Interviewer: The binder covers an edge strand near the target's N-terminus, the loop after it and the end of a neighbouring helix. The target is a reactive intermediate/imine deaminase from Bacteroidota, possibly one domain of it.

Target sequence: MKKITSVHTPSAPPALGPYSQAVASGGFLFVSGQLGLDPATGKLAGPSKEEEIEQVFKNAGHILEAAGCRFEDVVKCTGFLTDIADFPLFNTIYAKYFREPFPARAVFEVAALPVKGAVAELEIIAKMTDNLSM

Starting minibinder: RMRVRSEPASPDYDDLDPADMQRVVDEAAAEGLTNMEAVERLHALAEEKGVWVRFLIEDDDGDRIIAASRNPRDR

Predicted structure:
Amino acid sequence: MKKITSVHTPSAPPALGPYSQAVASGGFLFVSGQLGLDPATGKLAGPSKEEEIEQVFKNAGHILEAAGCRFEDVVKCTGFLTDIADFPLFNTIYAKYFREPFPARAVFEVAALPVKGAVAELEIIAKMTDNLSM
Amino acid sequence: RMRVRSEPASPDYDDLDPADMQRVVDEAAAEGLTNMEAVERLHALAEEKGVWVRFLIEDDDGDRIIAASRNPRDR
């Protein structure tokens, strides 16, 4: 029987509900959607949107790292924005973390995110290439 | 019963002693703690030793947690 493996790090916002920060299964890492929460304060990073969106990627990066993955192992990204006008800013920050070949991606506007005032969320899937990466 | 192993999260950091880690998880199991509660004790050990490690806990039911301790250097 093959069980899924959960992933945990104190360097990203804790899972405050019935979910894991990430799970590993079938040679892939499924990272829960990351909001721009500062893991030290539990509040949105800020005050600027740039700082909040940067924190989204930092949080995702720490979870990848805990699983022995890097951004170059990411194969799929889904971005959720509360205002699509922020897409150029999101894309500028996103581009700092990825190189060719880029992951598959979708980005779209949503009516709300599960933290009041949040401007962006990022969900990612990475390929785990190390057979013994836990 | 819980089994544990680890590796440094970065080459610049030391690992934990396997015997110390196994003692921590064995004590947690004897106390009836969950795998996640054992992870919390391993975090405390890593903090005490000033190391940054990734570790894997697996119990007899095949449940697995991969965890990374907090990087002790912030600046």

How do they meet?

Designer: Every structure here is a prediction, and every binding outcome is inferred from one rather than measured. The binder's third strand pairs through its backbone with target Ser6 and His8. Its second helix meets target His8 and Pro10, while its Trp52 and Arg54 lie against the target helix.

Interviewer: Each step swaps binder residues in the template, the best design so far. What about Arg5→Val + Val39→Tyr + Ile65→Tyr?

Designer: Arg5 grazes target Leu132 and Met134, Val39 target His8, and Ile65 the edge strand. The modelled interface deteriorates sharply, leaving no reliable placement. Two bulky tyrosines may crowd the binder's fold.

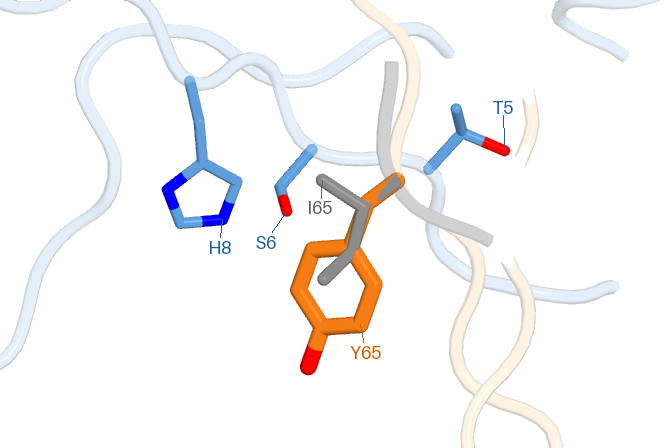
Ile65→Tyr near target Thr5, Ser6 and His8, with the old side chain gray, the new one orange and the target blue. Each close-up shows one of several predicted models, with close polar atoms joined by dashes; the discussion ignores those that don't recur across predictions.

Interviewer: And Arg54→Leu + Asp61→Glu + Asn71→Arg?

Designer: Only Arg54, on the second strand, has steady contacts, with target Ala66 and Gly68. Predicted affinity falls. Leu54 meets target Ala66 and Leu132, and Arg71 and Tyr13 bond to target Glu65. Perhaps these cannot replace arginine's polar reach at the helix end.

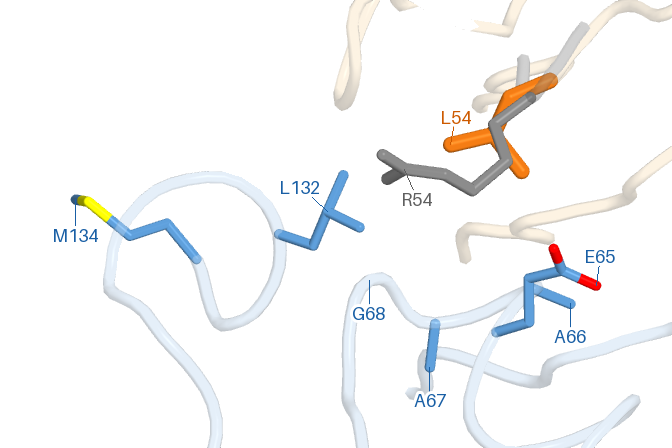
Arg54→Leu near target Ala66, Gly68 and Leu132.

Interviewer: What about His43→Leu + Ile66→Gln?

Designer: His43, on the second helix, hydrogen-bonds to target His8 and touches Pro10. Ile66 pairs with the edge strand and covers target Thr5. Predicted binding is improved, and this becomes the template. Leu43 keeps only the proline contact, but Gln66 bonds to target Ala66's backbone, and Arg3 and Arg5 engage the target's C-terminal tail. Those gains may outweigh the losses.

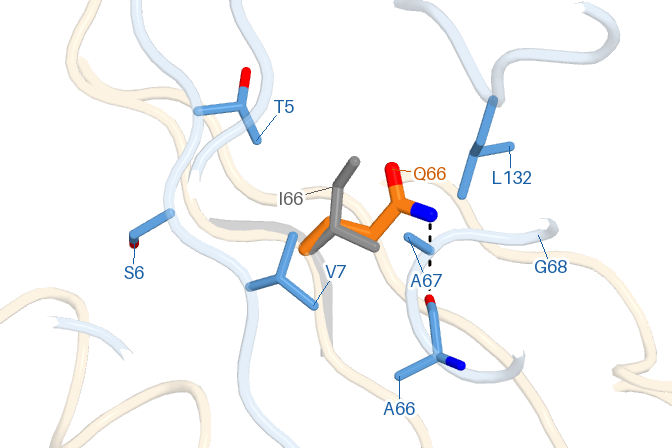
Ile66→Gln near target Thr5, Ser6 and Ala66.

Interviewer: Next, Arg54→Met + Leu56→Ile + Ile65→Met?

Designer: Arg54 now bonds to target Glu65's backbone, neighbouring Leu56 rests against the tail, and Ile65 skims the edge strand. The combination is predicted to be severely damaging, with no dependable complex. Methionine cannot donate arginine's hydrogen bond, which may contribute.

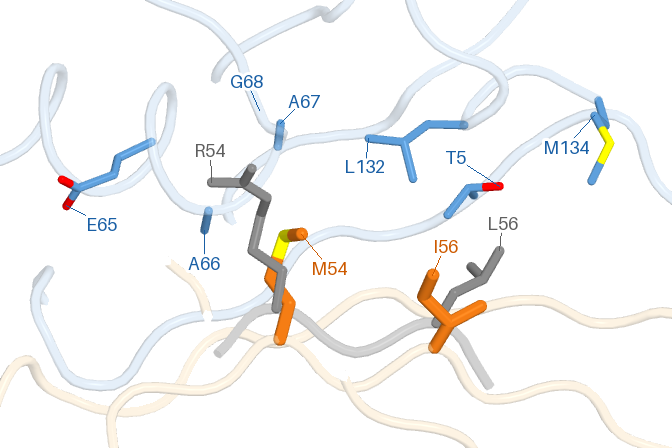
Arg54→Met + Leu56→Ile near target Glu65, Ala66 and Leu132.

Interviewer: What of Leu56→Ile + Asp63→Asn?

Designer: Leu56 touches target Leu132, Ser133 and Met134, while Asp63 has no steady partner. Predicted affinity falls steeply. The binder shifts, and Ile56, Arg3 and Arg5 all lose the tail. Isoleucine branches nearer the backbone, so its shape may suit this spot less well.

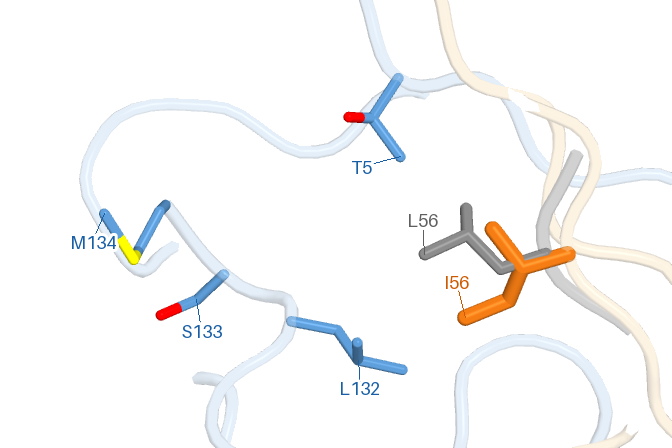
Leu56→Ile near target Leu132, Ser133 and Met134.

Interviewer: And Leu43→Phe + Arg54→Tyr + Asp63→Tyr?

Designer: Leu43 touches target Pro10, Arg54 holds the helix end, and Asp63 is free. This is predicted to destabilize the complex greatly, and no convincing arrangement emerges. Any of the new rings could be responsible.

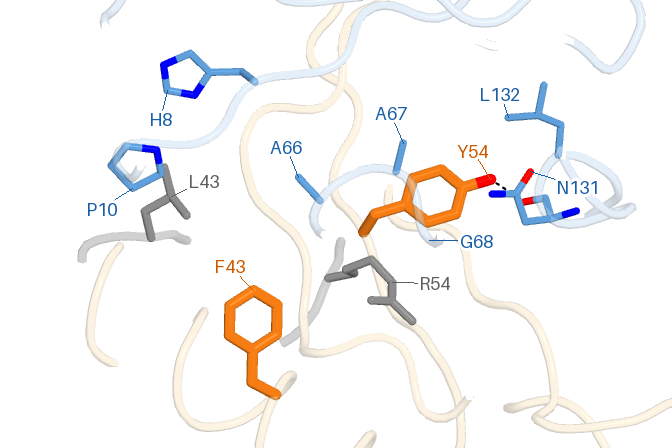
Arg54→Tyr + Leu43→Phe near target His8, Pro10 and Ala66.

Interviewer: How about Arg54→Tyr + Arg70→Trp?

Designer: Arg54 bonds to target Glu65's backbone, and Arg70, in a loop, to that of target Pro10. Predicted binding is greatly reduced, with no trustworthy placement. Rigid rings probably struggle to reach backbone oxygens as flexible arginines do.

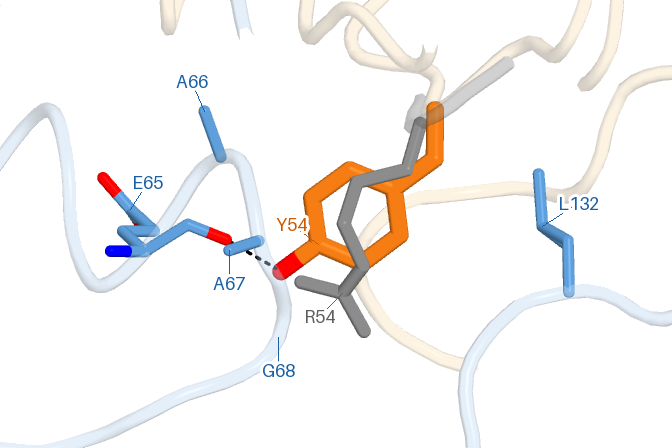
Arg54→Tyr near target Glu65, Ala66 and Gly68.

Interviewer: Then Arg64→Thr + Ile65→Asn?

Designer: Arg64 covers target Thr5 and pairs with Ser6, both of which Ile65 only brushes. The modelled interface deteriorates badly. The binder shifts: Asn65 takes over the Ser6 pairing, Thr64 bonds to target Thr5 and Leu132, and Asp59 forms a salt bridge with target Lys3. Arg3 and Arg5 lose the tail. The strand seems to slip into a poorer alignment.

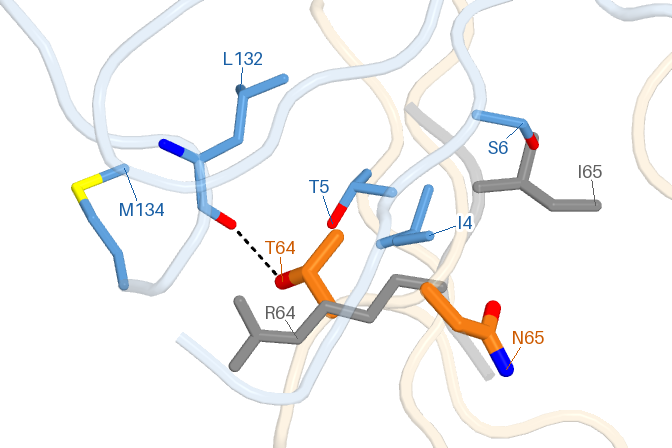
Arg64→Thr + Ile65→Asn near target Thr5, Ser6 and Leu132.

Interviewer: What about Arg3→Ala + Arg5→Val + Leu43→Tyr?

Designer: Both first-strand arginines touch target Met134, Arg5 also bonds to Ser133's backbone, and Leu43 meets target Pro10. Predicted affinity rises, giving a new template. Ala3 and Val5 keep Met134, and Val5 adds Leu132. Tyr43 lies against target His8 and Pro10 and hydrogen-bonds to His8's side chain and backbone. A ring with a hydroxyl plausibly suits this partly polar patch, though the credit is shared.

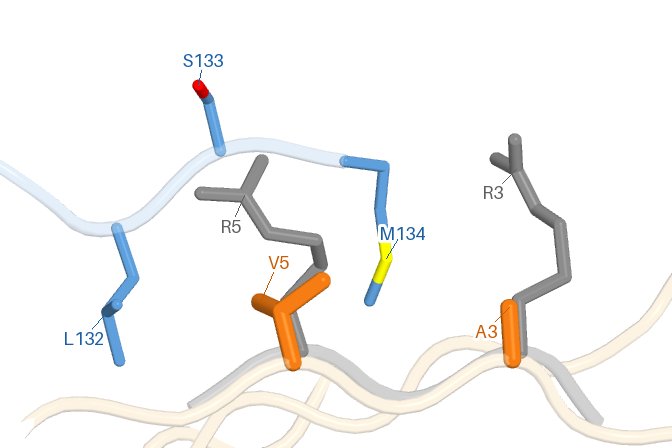
Arg5→Val + Arg3→Ala near target Leu132, Ser133 and Met134.

Interviewer: And Tyr43→Gln + Ile65→Val?

Designer: Tyr43 has that hold on target His8 and Pro10, while Ile65 skims the edge strand. The pair is predicted to be very damaging. Both new residues make only faint contact, and the binder's Gln66 and Ala68 lose hydrogen bonds to target Ala67 and Thr9. Losing the ring may loosen the surrounding interface.

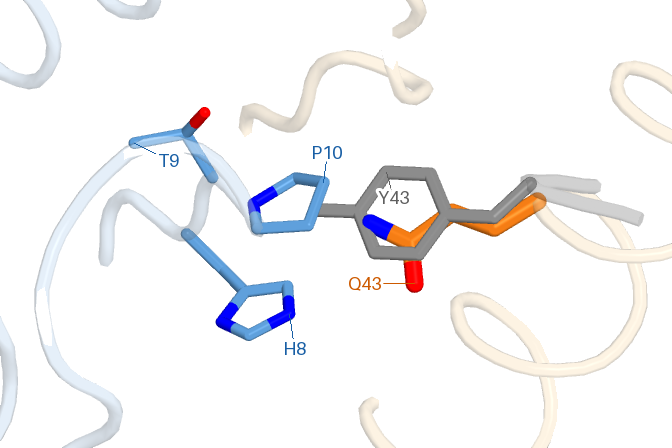
Tyr43→Gln near target His8, Thr9 and Pro10.

Interviewer: Next, Arg64→His + Ala67→Leu + Asp74→Leu?

Designer: Arg64 meets target Thr5 and Ser6, the binder's Ala67 touches target His8, and Asp74 has no steady contact. Predicted binding is much reduced. His64 and Leu67 keep those partners, yet Ala3 and Val5 leave the tail. The local contacts don't explain why.

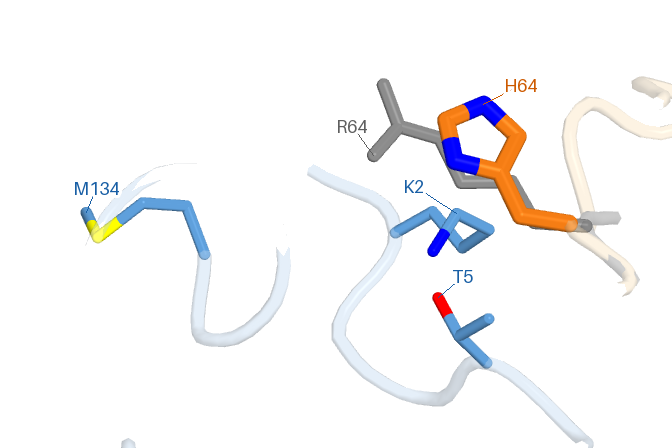
Arg64→His near target Thr5 and Met134.

Interviewer: What of Glu58→Phe + Ile65→Asn?

Designer: Glu58, on the second strand, touches target Met134, and Ile65 grazes the edge strand. Predicted affinity falls sharply, and no credible complex forms. Since Ile65 contributes so little contact, it may instead support the binder's fold, which asparagine would do poorly.

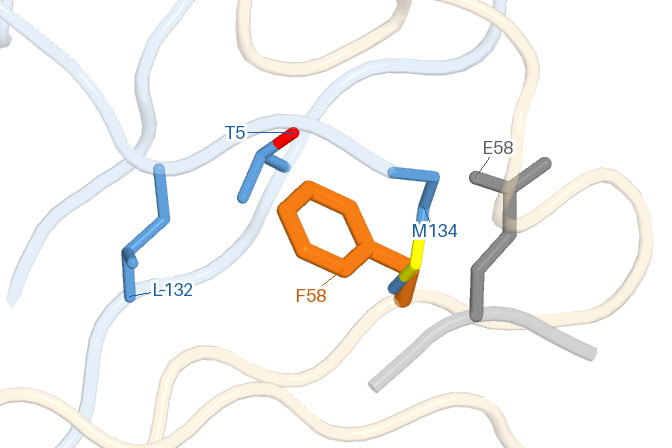
Glu58→Phe, laid onto the template's pose, near target Thr5, Leu132 and Met134.

Interviewer: And Tyr43→Asn + Gln66→Leu?

Designer: Tyr43 holds target His8 and Pro10. Gln66 pairs with the edge strand and bonds to the backbone of target Ala66 and Ala67. The modelled interface deteriorates greatly. Asn43 retains only Pro10. Leu66 keeps the pairing and touches target Ala67 and Leu132, but Ala3 and Val5 lose the tail. The new nonpolar contacts apparently cannot offset these losses.

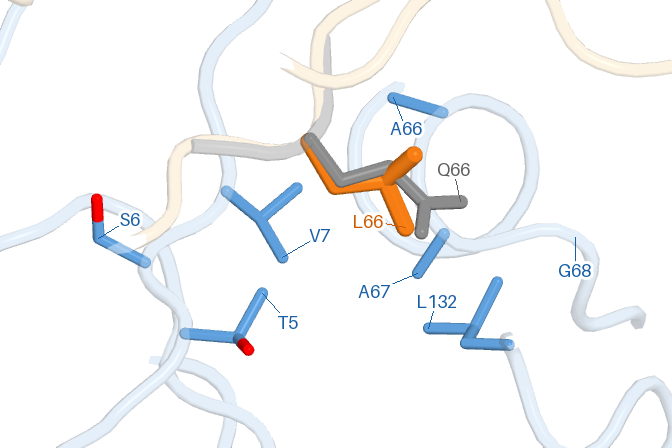
Gln66→Leu near target Ala66, Ala67 and Leu132.

Interviewer: How about Val5→Arg + Ala29→Val + Gln66→Ile?

Designer: Val5 touches target Leu132 and Met134, Ala29 sits on the first helix without a target partner, and Gln66 links the edge strand and helix end. This is predicted to be advantageous and becomes the template. Ile66 covers target Thr5 and Val7, Tyr13 gains a hold on target Glu65, and Arg54's bond moves to target Ala66. Arg5 and Ala3 largely release the tail, so that grip looks dispensable. Isoleucine's liking for strands may help, though no swap is isolated.

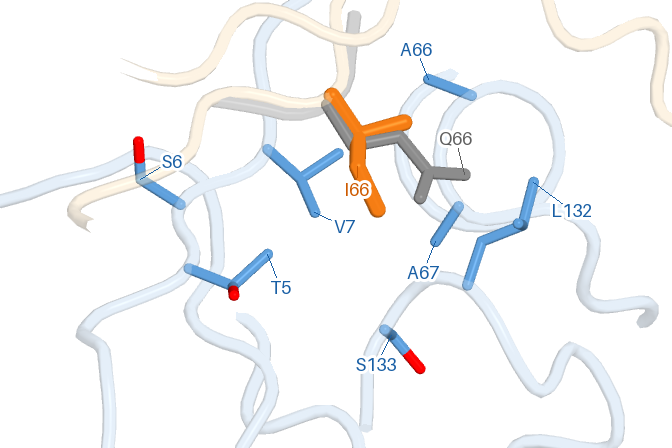
Gln66→Ile near target Thr5, Ser6 and Val7.

Interviewer: Then Tyr13→Leu + Ala67→Val + Arg70→Asn?

Designer: Tyr13 reaches from a loop to hydrogen-bond with target Glu65, the binder's Ala67 brushes target His8, and Arg70 touches target Pro10. Predicted binding is drastically reduced, with no reliable placement. Leucine lacks tyrosine's hydroxyl, one plausible cause.

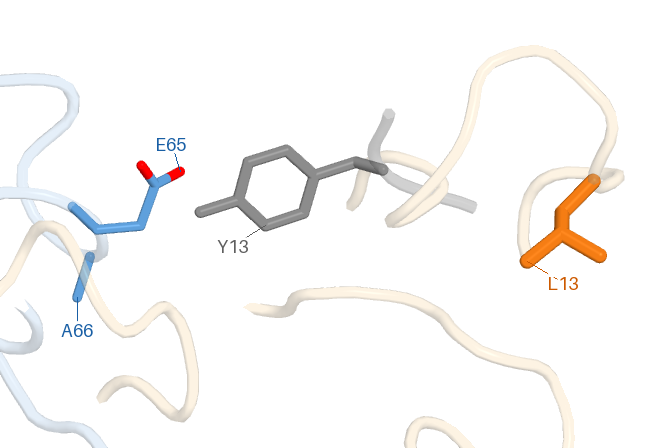
Tyr13→Leu, laid onto the template's pose, near target Glu65 and Ala66.

Interviewer: What about Tyr43→Leu + Gly62→Leu?

Designer: Tyr43 grips target His8 and Pro10, and Gly62, starting the third strand, grazes target Lys3. These are predicted to destabilize the complex severely, leaving its arrangement uncertain. Leu43 cannot hydrogen-bond through its side chain, but an earlier template carried it, so losing glycine's flexibility may also matter.

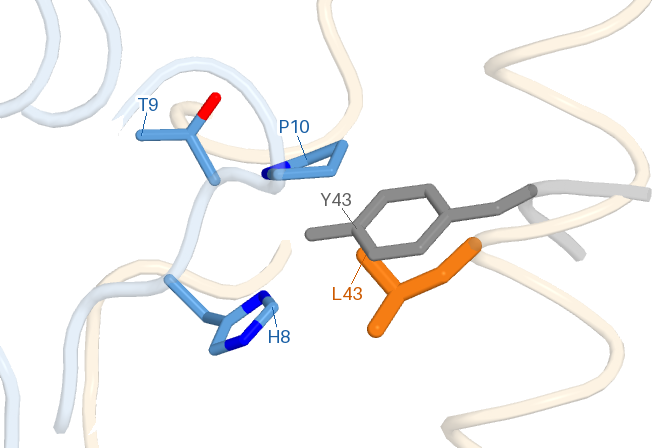
Tyr43→Leu, laid onto the template's pose, near target His8, Thr9 and Pro10.

Interviewer: And Glu7→Leu + Met36→Ser + Arg64→Ser?

Designer: Glu7, in a loop, brushes target Leu132, and Met36 touches target His8. Arg64 bonds to target Ile4, Thr5, Ser6 and Leu132. Predicted affinity falls. Leu7 adds nothing, Ser36 loses His8, and Ser64 keeps only Thr5 and Ser6. The serines probably lack the necessary reach.

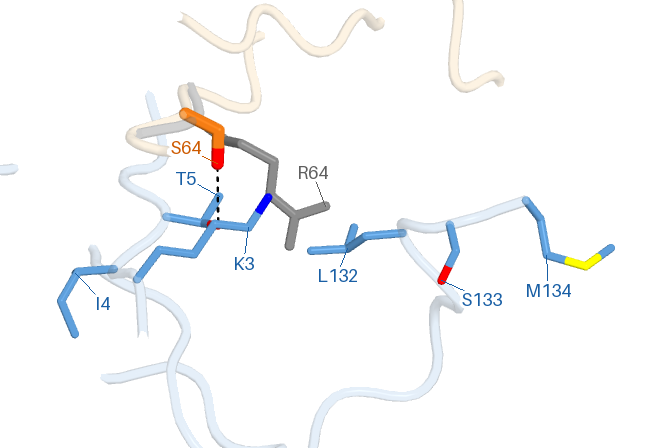
Arg64→Ser near target Ile4, Thr5 and Leu132.

Interviewer: What of Glu7→Lys + Ile65→Arg + Ile66→Leu?

Designer: Glu7 and Ile65 touch the target only lightly, while Ile66 covers target Thr5 and Val7. The modelled interface deteriorates sharply, with no dependable complex. A charge at 65 could disturb the binder's fold, and leucine may fit 66 poorly.

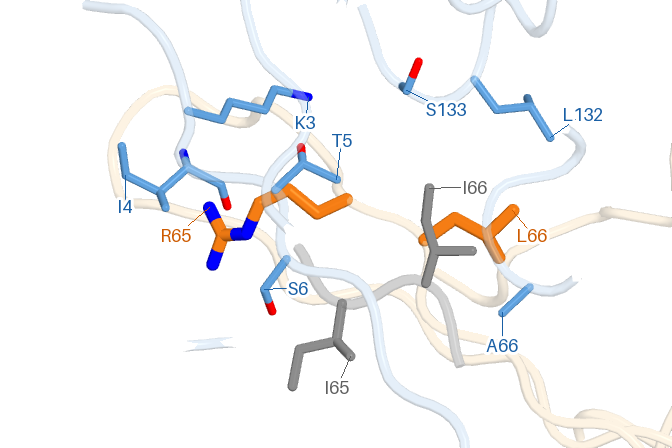
Ile66→Leu + Ile65→Arg, laid onto the template's pose, near target Thr5, Ser6 and Ala66.

Interviewer: And Glu7→Ile + Glu40→Leu + Asp63→Glu?

Designer: Glu7 grazes target Leu132, Glu40 grazes target His8, and Asp63 bonds to target Ile4's backbone. Predicted binding is reduced. Ile7, Arg54 and Leu56 settle against target Leu132, but Leu40 loses His8, Glu63 and Arg64 lose Ile4, and Tyr13's hold on target Glu65 weakens. Nonpolar contact there seems a poor trade for those hydrogen bonds.

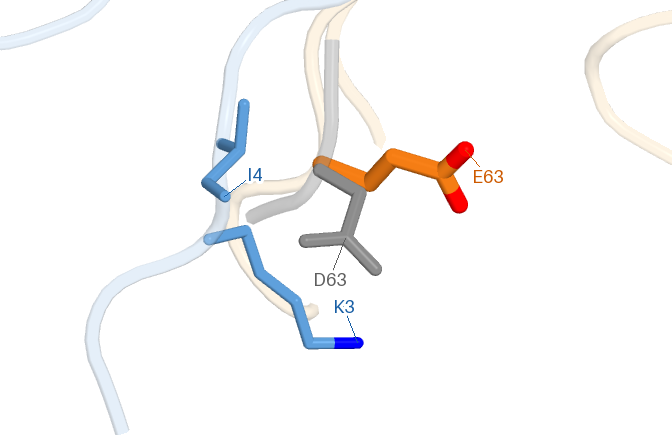
Asp63→Glu near target Lys3 and Ile4.

Interviewer: Which design comes out best overall?

Designer: The template made by Val5→Arg + Ala29→Val + Gln66→Ile: RMAVRSEPASPDYDDLDPADMQRVVDEAVAEGLTNMEAVERLYALAEEKGVWVRFLIEDDDGDRIIAASRNPRDR

Its net changes from the start are Arg3→Ala + Ala29→Val + His43→Tyr. Predicted binding is greatly improved, and the interface is modelled with confidence.

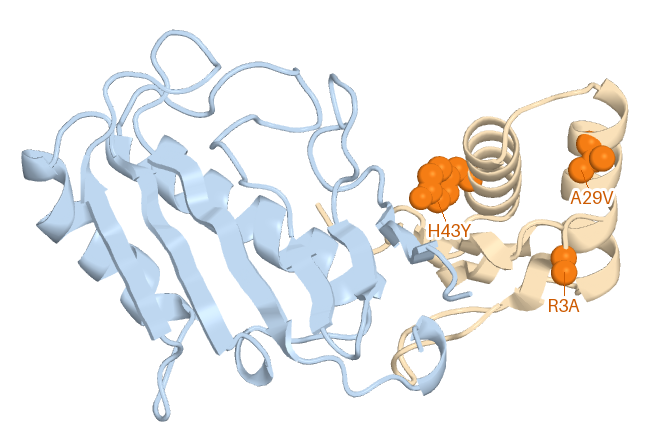
The final complex, with the target pale blue, the binder pale orange and the side chains that differ from the start as orange spheres.

Interviewer: So what does this target want from a binder?

Designer: The predictions favor a strand whose residues 64, 66 and 68 pair with target Ile4, Ser6 and His8. Ile66 covers target Thr5 and Val7, although glutamine also serves, and Asp63 and the long Arg64 add hydrogen bonds. Target His8 and Pro10 suit a hydrogen-bonding ring, Tyr43, flanked by Met36 and Arg70. The target helix suits Tyr13 and Trp52 at Glu65, with Arg54 bonding to its terminal backbone and forming a salt bridge with target Asp130.

With the caution that swaps always come in groups, the predictions argue against replacing Arg54, Arg64 or Tyr43, against isoleucine at 56 or leucine at 66, and against trading hydrogen bonds for nonpolar contact with the tail. They also favor keeping Ile65: it hardly meets the target, yet every design that changes it fares far worse.